The target is a WGR domain-containing protein from Corallococcus.

Target sequence: MSHFLANEALRSVVLYHPKPTEGWRYAVYTRKGGILDGRLLDSTPSTSFDEAQARMEQKLVELFGRPSTLRWEETSPGWWTGEALDGEA

Starting antibody Fv, numbered sequentially along each chain: VH: EVQLVESGGGLVQPGRSLRLSCAASGFTFSKFAMHWARQVPGKGLEWVSGINIYGDVTEYADSVKGRFAMSRDNAKNSLYLEMNSLRTEDTALYYCAKPAGPLLWGGGLGMDVWGQGTTVTVSS VL: DIQMTQSPSSLSASVGDRVTITCRASQSIDDNLSWYQQKPGKAPKLLINSADYLQSGVPPWFSGSGSGTDFTLTISSLQPEDFATYYCQQSLSFPLTFGQGTKVEIK

Computed backbone of the complex, before any changes:
Amino acid sequence: MSHFLANEALRSVVLYHPKPTEGWRYAVYTRKGGILDGRLLDSTPSTSFDEAQARMEQKLVELFGRPSTLRWEETSPGWWTGEALDGEA
Amino acid sequence: EVQLVESGGGLVQPGRSLRLSCAASGFTFSKFAMHWARQVPGKGLEWVSGINIYGDVTEYADSVKGRFAMSRDNAKNSLYLEMNSLRTEDTALYYCAKPAGPLLWGGGLGMDVWGQGTTVTVSS
Amino acid sequence: DIQMTQSPSSLSASVGDRVTITCRASQSIDDNLSWYQQKPGKAPKLLINSADYLQSGVPPWFSGSGSGTDFTLTISSLQPEDFATYYCQQSLSFPLTFGQGTKVEIK
Repeated sequence: MSHFLANEALRSVVLYHPKPTEGWRYAVYTRKGGILDGRLLDSTPSTSFDEAQARMEQKLVELFGRPSTLRWEETSPGWWTGEALDGEA
Repeated sequence: EVQLVESGGGLVQPGRSLRLSCAASGFTFSKFAMHWARQVPGKGLEWVSGINIYGDVTEYADSVKGRFAMSRDNAKNSLYLEMNSLRTEDTALYYCAKPAGPLLWGGGLGMDVWGQGTTVTVSS
Repeated sequence: DIQMTQSPSSLSASVGDRVTITCRASQSIDDNLSWYQQKPGKAPKLLINSADYLQSGVPPWFSGSGSGTDFTLTISSLQPEDFATYYCQQSLSFPLTFGQGTKVEIK
């Protein structure tokens, strides 16, 4: 799959464990209201947030065809939201 | 402390409208999907509606679809339910509820905070 | 819609008894199942997420099990404070649906 979301703009991504015994899942929100969800198949229950975040950001490059800059926040235990930063640097 | 406080319930005649509000505090409201549920006194729980973190995706139980409209104002930490064309079977205690995580559906999304509820009575 | 059927509708038990409540989904919901406790005049309290994940502050004598269509809430040693109605809920697909409830009475 080469850049399935290339014509979309990232709004945010949710990265989470449903419970401590599972690997990570994600939900990607686009600015036009699209949602793409899935599992980080290469993650395990022991994968840290920092590693899951790095893998998720790699996945976002694959999906959008370009890097994304995100501000991450733990919105509840085991649930993280990355908000897209859209500004020009 | 995470809190949800409902208001706007009351006694109304069938066919009329009411607007419920839910004031949220103690968490980042704009980062969580939100739900309404209801309960007829002495009866079970019924899910009514849900709304995503942006307010642009809403879902409804079949019994209220087309009559109820859910919305949110993230700047005011407030959730709303506009109830139109009310029927006697809409009589219930209405709760707003927050899921354990930010998503509207899926695993690990049981509702971990509920308000005290606001009573709606639809009667002639 | 996914129907959630709880069994039994009510039961009476003594303090210290092992209590088992079942919930059956009309189609597979994997582990997208939560359990709630509700005491008279109070809002529901979330006990268990994801079929078996006990929530913070919930007593250790509660446990959940199951996946697919058949789920169980177990109270391994019933305490006086566990008098309540218990509900299951699926979160796999809209509309979200609750079971009809199981009322647990202490003898």

All structures and binding changes here were predicted by a computational model, and none was measured.

The candidate with VH Lys31Tyr + VH Pro102Val was predicted to bind far more weakly than the starting design, the first baseline. VH Lys31 had formed a salt bridge with target Glu83, and VH Pro102 had rested against target Val14 and Trp79. The candidate could not be placed reliably, so neither change could be singled out.

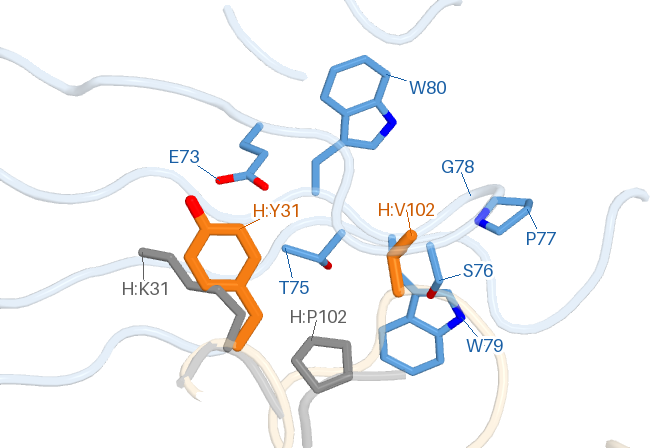
VH Lys31Tyr + VH Pro102Val laid onto the earlier pose near target Thr75 and Trp79, with old side chains gray, new ones orange and target residues blue. Only one of the repeated predictions is pictured each time, with dashes for its possible hydrogen bonds; only those that persist from model to model count as bonds in the text.

Modeling suggested that, upon VH Asp56Trp, the binder lost much of its affinity. This CDR-H2 aspartate had paired with target Arg11. No dependable pose emerged, but trading that charge pair for a bulky, neutral ring was a plausible cause.

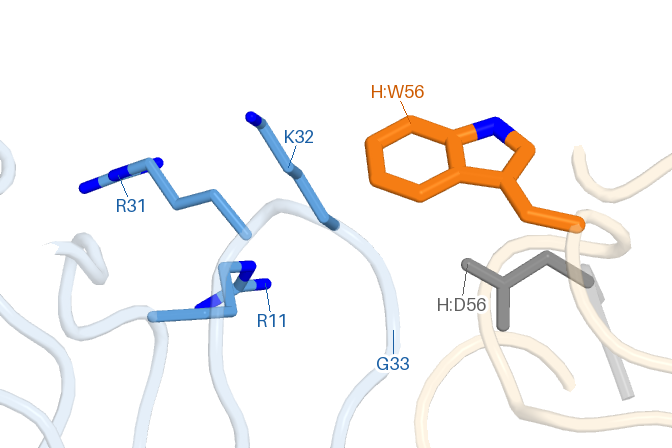
VH Asp56Trp beside target Arg11 and Lys32.

In the VH Gly108Leu + VL Asn32Tyr candidate, the predicted hold on the target was far stronger. Both positions had contributed little contact. Now VH Leu108, in CDR-H3, lay against target Asp37, while VL Tyr32, in CDR-L1, hydrogen-bonded to target Arg25 and Asp37. The longer side chains apparently reached an unused patch. The pose also shifted: VH Lys31 left target Glu83, VH Tyr54 hydrogen-bonded to it instead, and VH Val57 met target Gly33. Both changes entered the baseline.

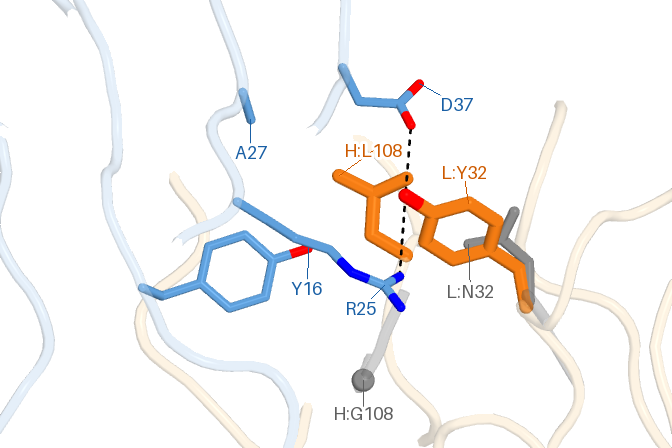
VH Gly108Leu + VL Asn32Tyr near target Arg25 and Asp37, with the old binder laid onto the new pose.

The VH Leu109Met + VL Asp31Glu candidate performed far worse than the baseline in the model. Methionine still touched target Trp79, and glutamate kept the salt bridges to target Arg25 and Arg39. However, VH Leu104 lost target Val14 and Thr81, and VL Asp30 lost its salt bridge to target Arg39. These conservative changes may have cost binding by unsettling other residues.

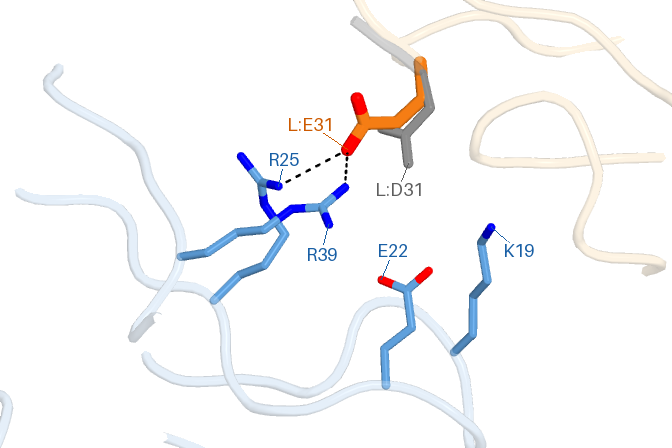
VL Asp31Glu near target Arg25 and Arg39.

Between the baseline and the VH Leu104Pro candidate, the better predicted binder was the candidate. Proline kept leucine's contacts with target Val14 and Tyr29 but gave up Thr81, while VH Tyr54 settled against target Glu83. Because its ring restricts the backbone, proline may have steadied CDR-H3 in a useful shape. This became the baseline.

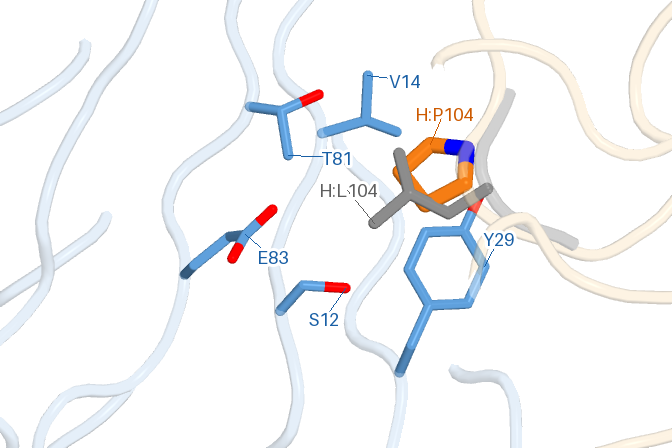
VH Leu104Pro near target Val14, Tyr29 and Thr81.

VH Lys31Tyr, this time alone, left the predicted grip about as it was, and the baseline stood. In the current pose, lysine formed a salt bridge with target Glu73 and touched Thr75. Tyrosine hydrogen-bonded to Glu73 and lay against both, apparently a fair exchange. That cast suspicion on VH Pro102Val in the first candidate, although the baseline had since changed.

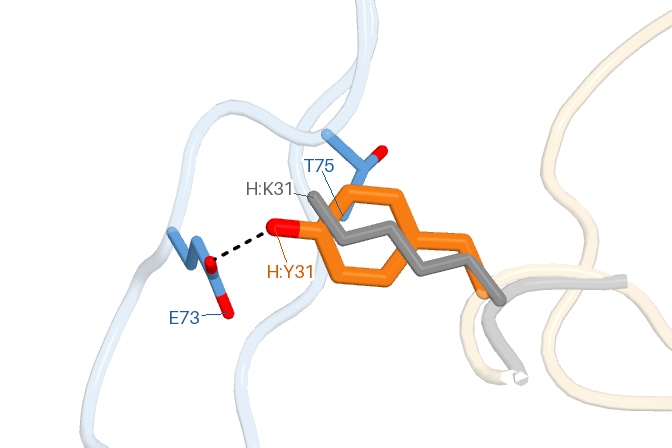
VH Lys31Tyr beside target Glu73 and Thr75.

The binder with VH Val57Leu + VH Trp105Ser was predicted to underperform the baseline. VH Trp105 had covered target Tyr29, Gly33 and Ile35, with hydrogen bonds to Tyr29 and the Gly33 backbone. The small serine kept only packing against Tyr29. VH Leu57 also merely grazed target Gly33, where valine had fitted. Losing the broad indole ring seemed the likelier cause, but neither change was tested alone.

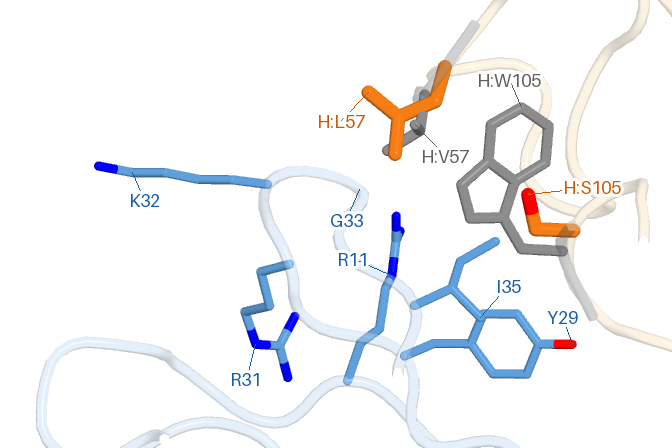
VH Val57Leu + VH Trp105Ser around target Tyr29, Gly33 and Ile35.

With VH Asn52Arg + VH Leu108Tyr, modeled affinity fell sharply. Where asparagine had hardly touched the target, arginine reached target Tyr29, Ile35 and the Gly33 backbone, and VH Tyr108 added a hydrogen bond to target Asp37. Yet the pose moved, and among the losses was the salt bridge from VH Asp56 to target Arg11. The new contacts apparently did not repay the rearrangement.

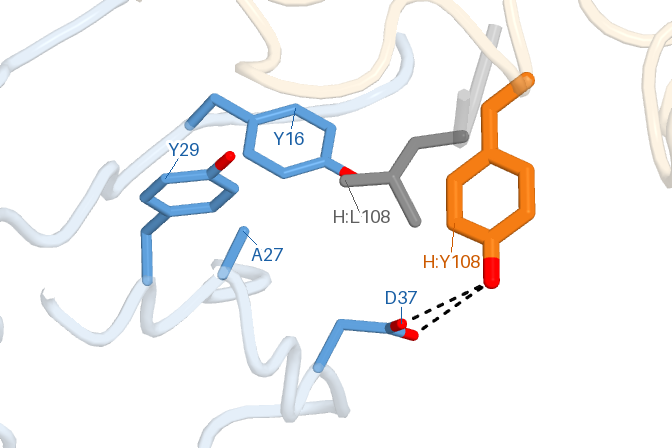
VH Leu108Tyr near target Tyr29 and Asp37.

In the VH Val57Asn + VL Tyr32Glu candidate, the computed hold was far weaker. Glutamate gave up both of tyrosine's hydrogen bonds and put a negative charge near target Asp37, probably a repulsive pairing. VH Asn57 scarcely reached target Gly33, and VL Asp30 lost target Arg39, so the cost may have been shared.

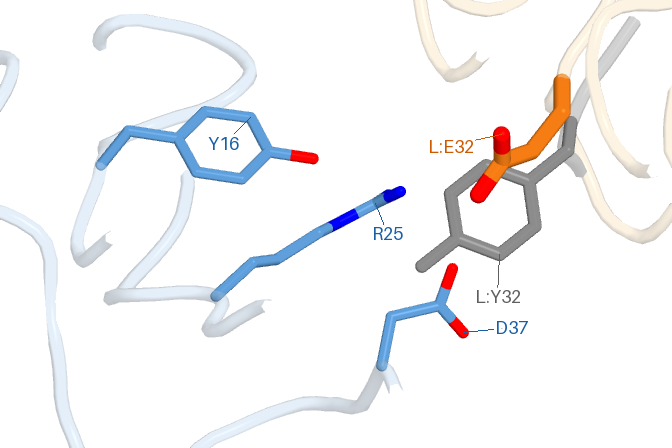
VL Tyr32Glu near target Arg25 and Asp37.

The VL Asp31Glu + VL Tyr32Lys candidate was predicted to do far worse than the baseline. VL Lys32 paired with target Asp37 but sat near the positive Arg25. VL Glu31 kept target Arg25, lost Arg39 and approached the negative Asp37. Each change thus brought like charges together, and VH Trp105 also lost its hydrogen bonds.

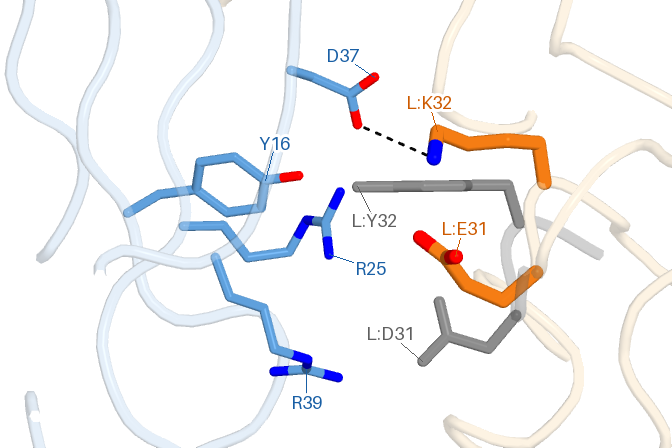
VL Asp31Glu + VL Tyr32Lys among target Arg25, Asp37 and Arg39.

Comparing VL Phe94Met with the baseline, the model favored neither, and phenylalanine stayed. Its ring, in CDR-L3, had rested on target Ile35, which methionine only brushed. That contact seemed to contribute little.

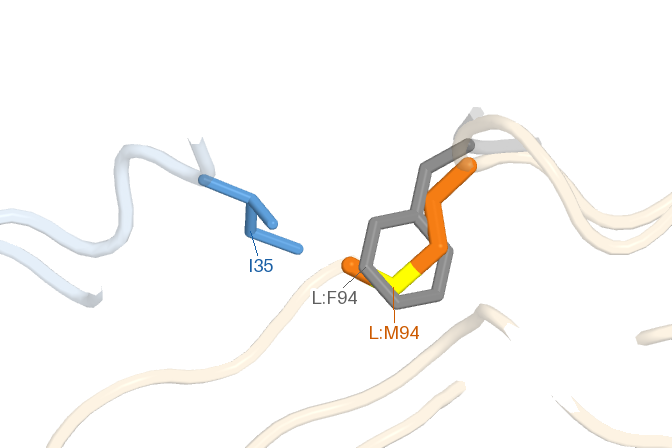
VL Phe94Met beside target Ile35.

The changes VH Ile53Arg + VL Tyr32Arg loosened the predicted grip. Each added a salt bridge, VH Arg53 with target Glu83 and VL Arg32 with target Asp37. But VL Arg32 replaced tyrosine's two hydrogen bonds and lay near target Arg25. Either charge at this position seemed to attract trouble from one of the two oppositely charged target residues, though every such test included a second change.

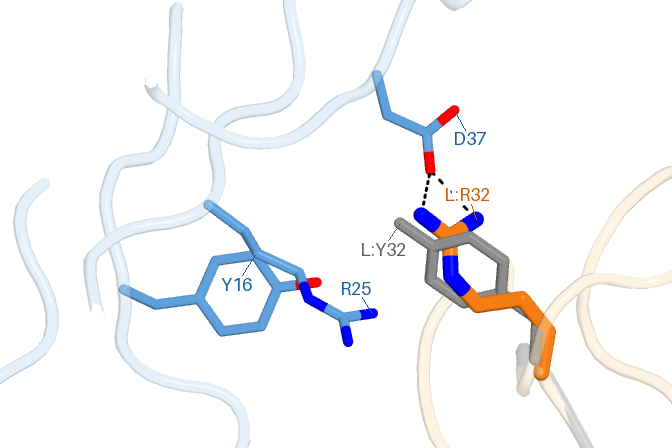
VL Tyr32Arg near target Arg25 and Asp37.

The binder with VL Tyr32Asn, a return to the starting residue, was expected to bind less well than the baseline. Asparagine made no lasting contact, so this single change showed that tyrosine mattered in its own right. Neutrality was apparently insufficient without the length to reach target Arg25 and Asp37.

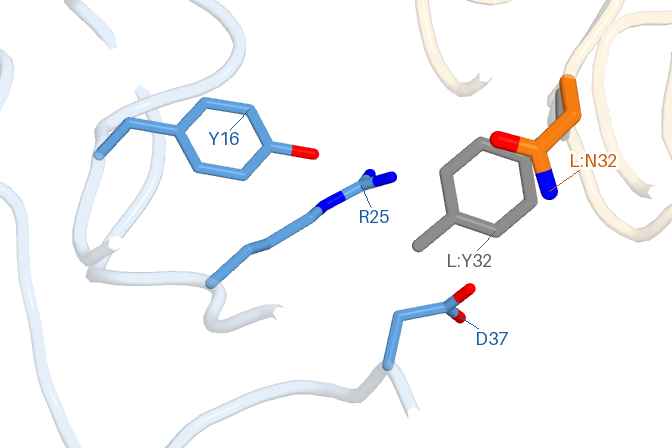
VL Tyr32Asn near target Arg25 and Asp37.

Modeling indicated that VL Asp52Glu lowered affinity. The CDR-L2 salt bridge with target Lys19 survived, and glutamate even added packing there. The contacts did not explain the loss, though a longer, more flexible side chain may cost more to hold still.

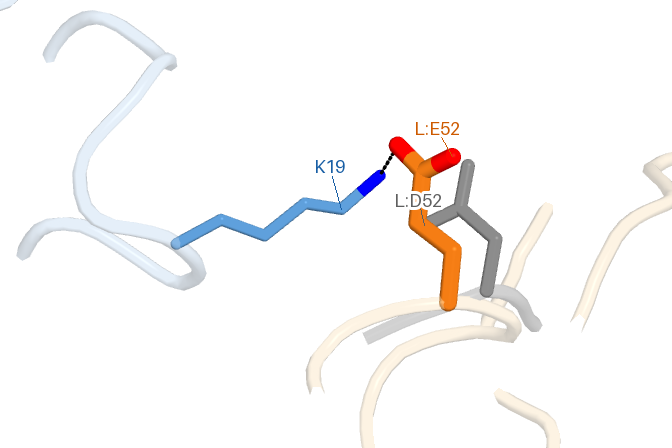
VL Asp52Glu beside target Lys19.

With VL Asp52Gln, the predicted hold was weaker. The neutral amide lost the salt bridge to target Lys19 and found no stable replacement. Together with the glutamate result, this suggested that both charge and short length suited the position.

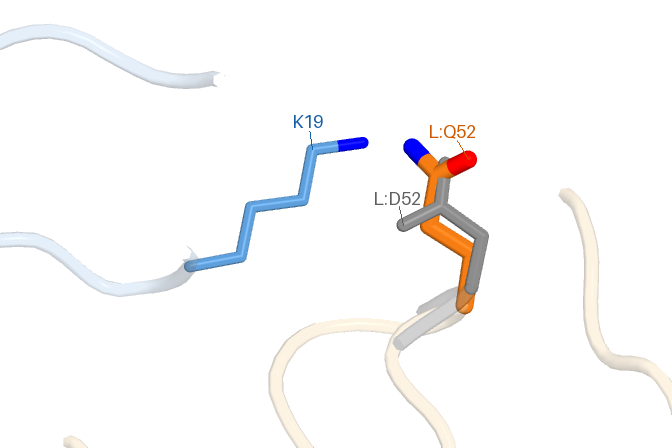
VL Asp52Gln beside target Lys19.

The VH Lys31His candidate performed on par with the baseline in the model and was not kept. Histidine exchanged the salt bridge to target Glu73 for a hydrogen bond and still touched Thr75. As with tyrosine, a polar partner for Glu73 seemed sufficient.

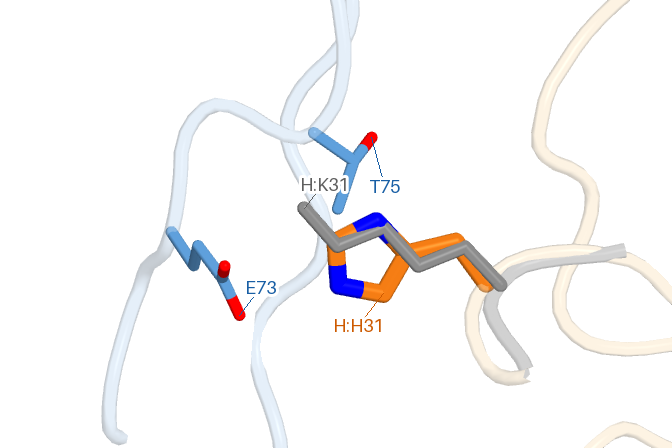
VH Lys31His beside target Glu73 and Thr75.

Between VL Tyr32Asn + VL Asp52Arg and the baseline, the better predicted binder was the baseline by far. VL Asn32 again lacked the hydrogen bonds to target Arg25 and Asp37. VL Arg52 left target Lys19 for a salt bridge with Glu22, but came near the positive Arg39, which VL Asp30 no longer held. The drop exceeded that for VL Tyr32Asn alone, suggesting that the charge reversal added harm.

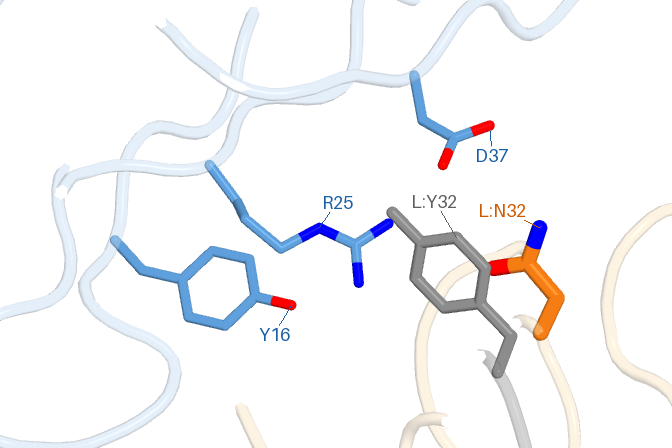
VL Tyr32Asn near target Arg25 and Asp37.

VH Leu108Tyr on its own loosened the modeled grip. Tyrosine kept leucine's packing on target Asp37 and added a hydrogen bond, but VH Val57 and VH Trp105 both lost target Gly33. The larger ring may have eased the loops away from that surface. The loss was smaller than when VH Asn52Arg accompanied it, which implicated that arginine too.

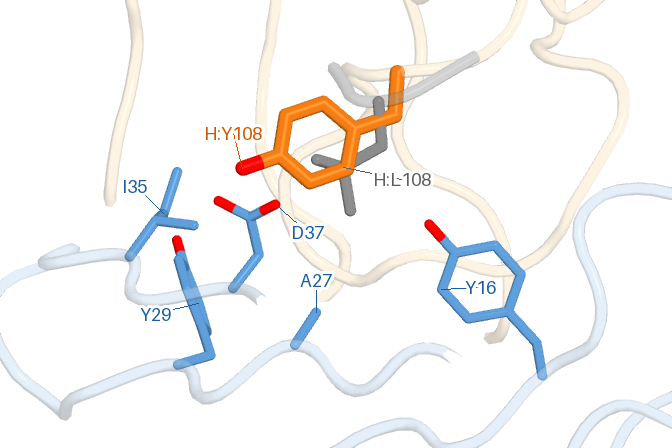
VH Leu108Tyr near target Tyr29, Ile35 and Asp37.

The best design overall carried VH Leu104Pro + VH Gly108Leu + VL Asn32Tyr. It had a confidently modeled interface and was predicted to bind far better than the start.

Final sequence: VH: EVQLVESGGGLVQPGRSLRLSCAASGFTFSKFAMHWARQVPGKGLEWVSGINIYGDVTEYADSVKGRFAMSRDNAKNSLYLEMNSLRTEDTALYYCAKPAGPLPWGGLLGMDVWGQGTTVTVSS VL: DIQMTQSPSSLSASVGDRVTITCRASQSIDDYLSWYQQKPGKAPKLLINSADYLQSGVPPWFSGSGSGTDFTLTISSLQPEDFATYYCQQSLSFPLTFGQGTKVEIK

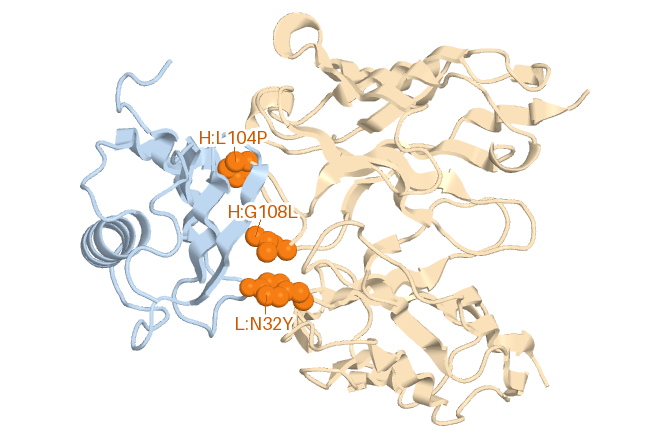
The final complex, with the target pale blue, the binder pale orange and side chains that differ from the start as orange spheres.

For this target, the predictions favored a largely hydrophobic CDR-H3 spread across the strands. VH Pro102, Leu103 and Leu109 met target Trp79, the rigid VH Pro104 sat on target Val14 and Tyr29, and the broad VH Trp105 covered target Tyr29, Gly33 and Ile35. Leucine suited VH 108, against target Asp37, better than tyrosine did. At VL 32, the preference was for tyrosine, long and neutral, bonding to both target Arg25 and Asp37.

Around this core, the predictions favored keeping short acidic side chains opposite the target's basic ones: VH Asp56 at Arg11, VL Asp52 at Lys19, VL Asp30 at Arg39, and VL Asp31 at Arg25 and Arg39. VH 31 accepted lysine, tyrosine or histidine, and VL 94 accepted phenylalanine or methionine. The modeled losses argued against a charged or short residue at VL 32, against lengthening or replacing the aspartates tested, and against adding a salt bridge or hydrogen bond at the expense of contacts already in place.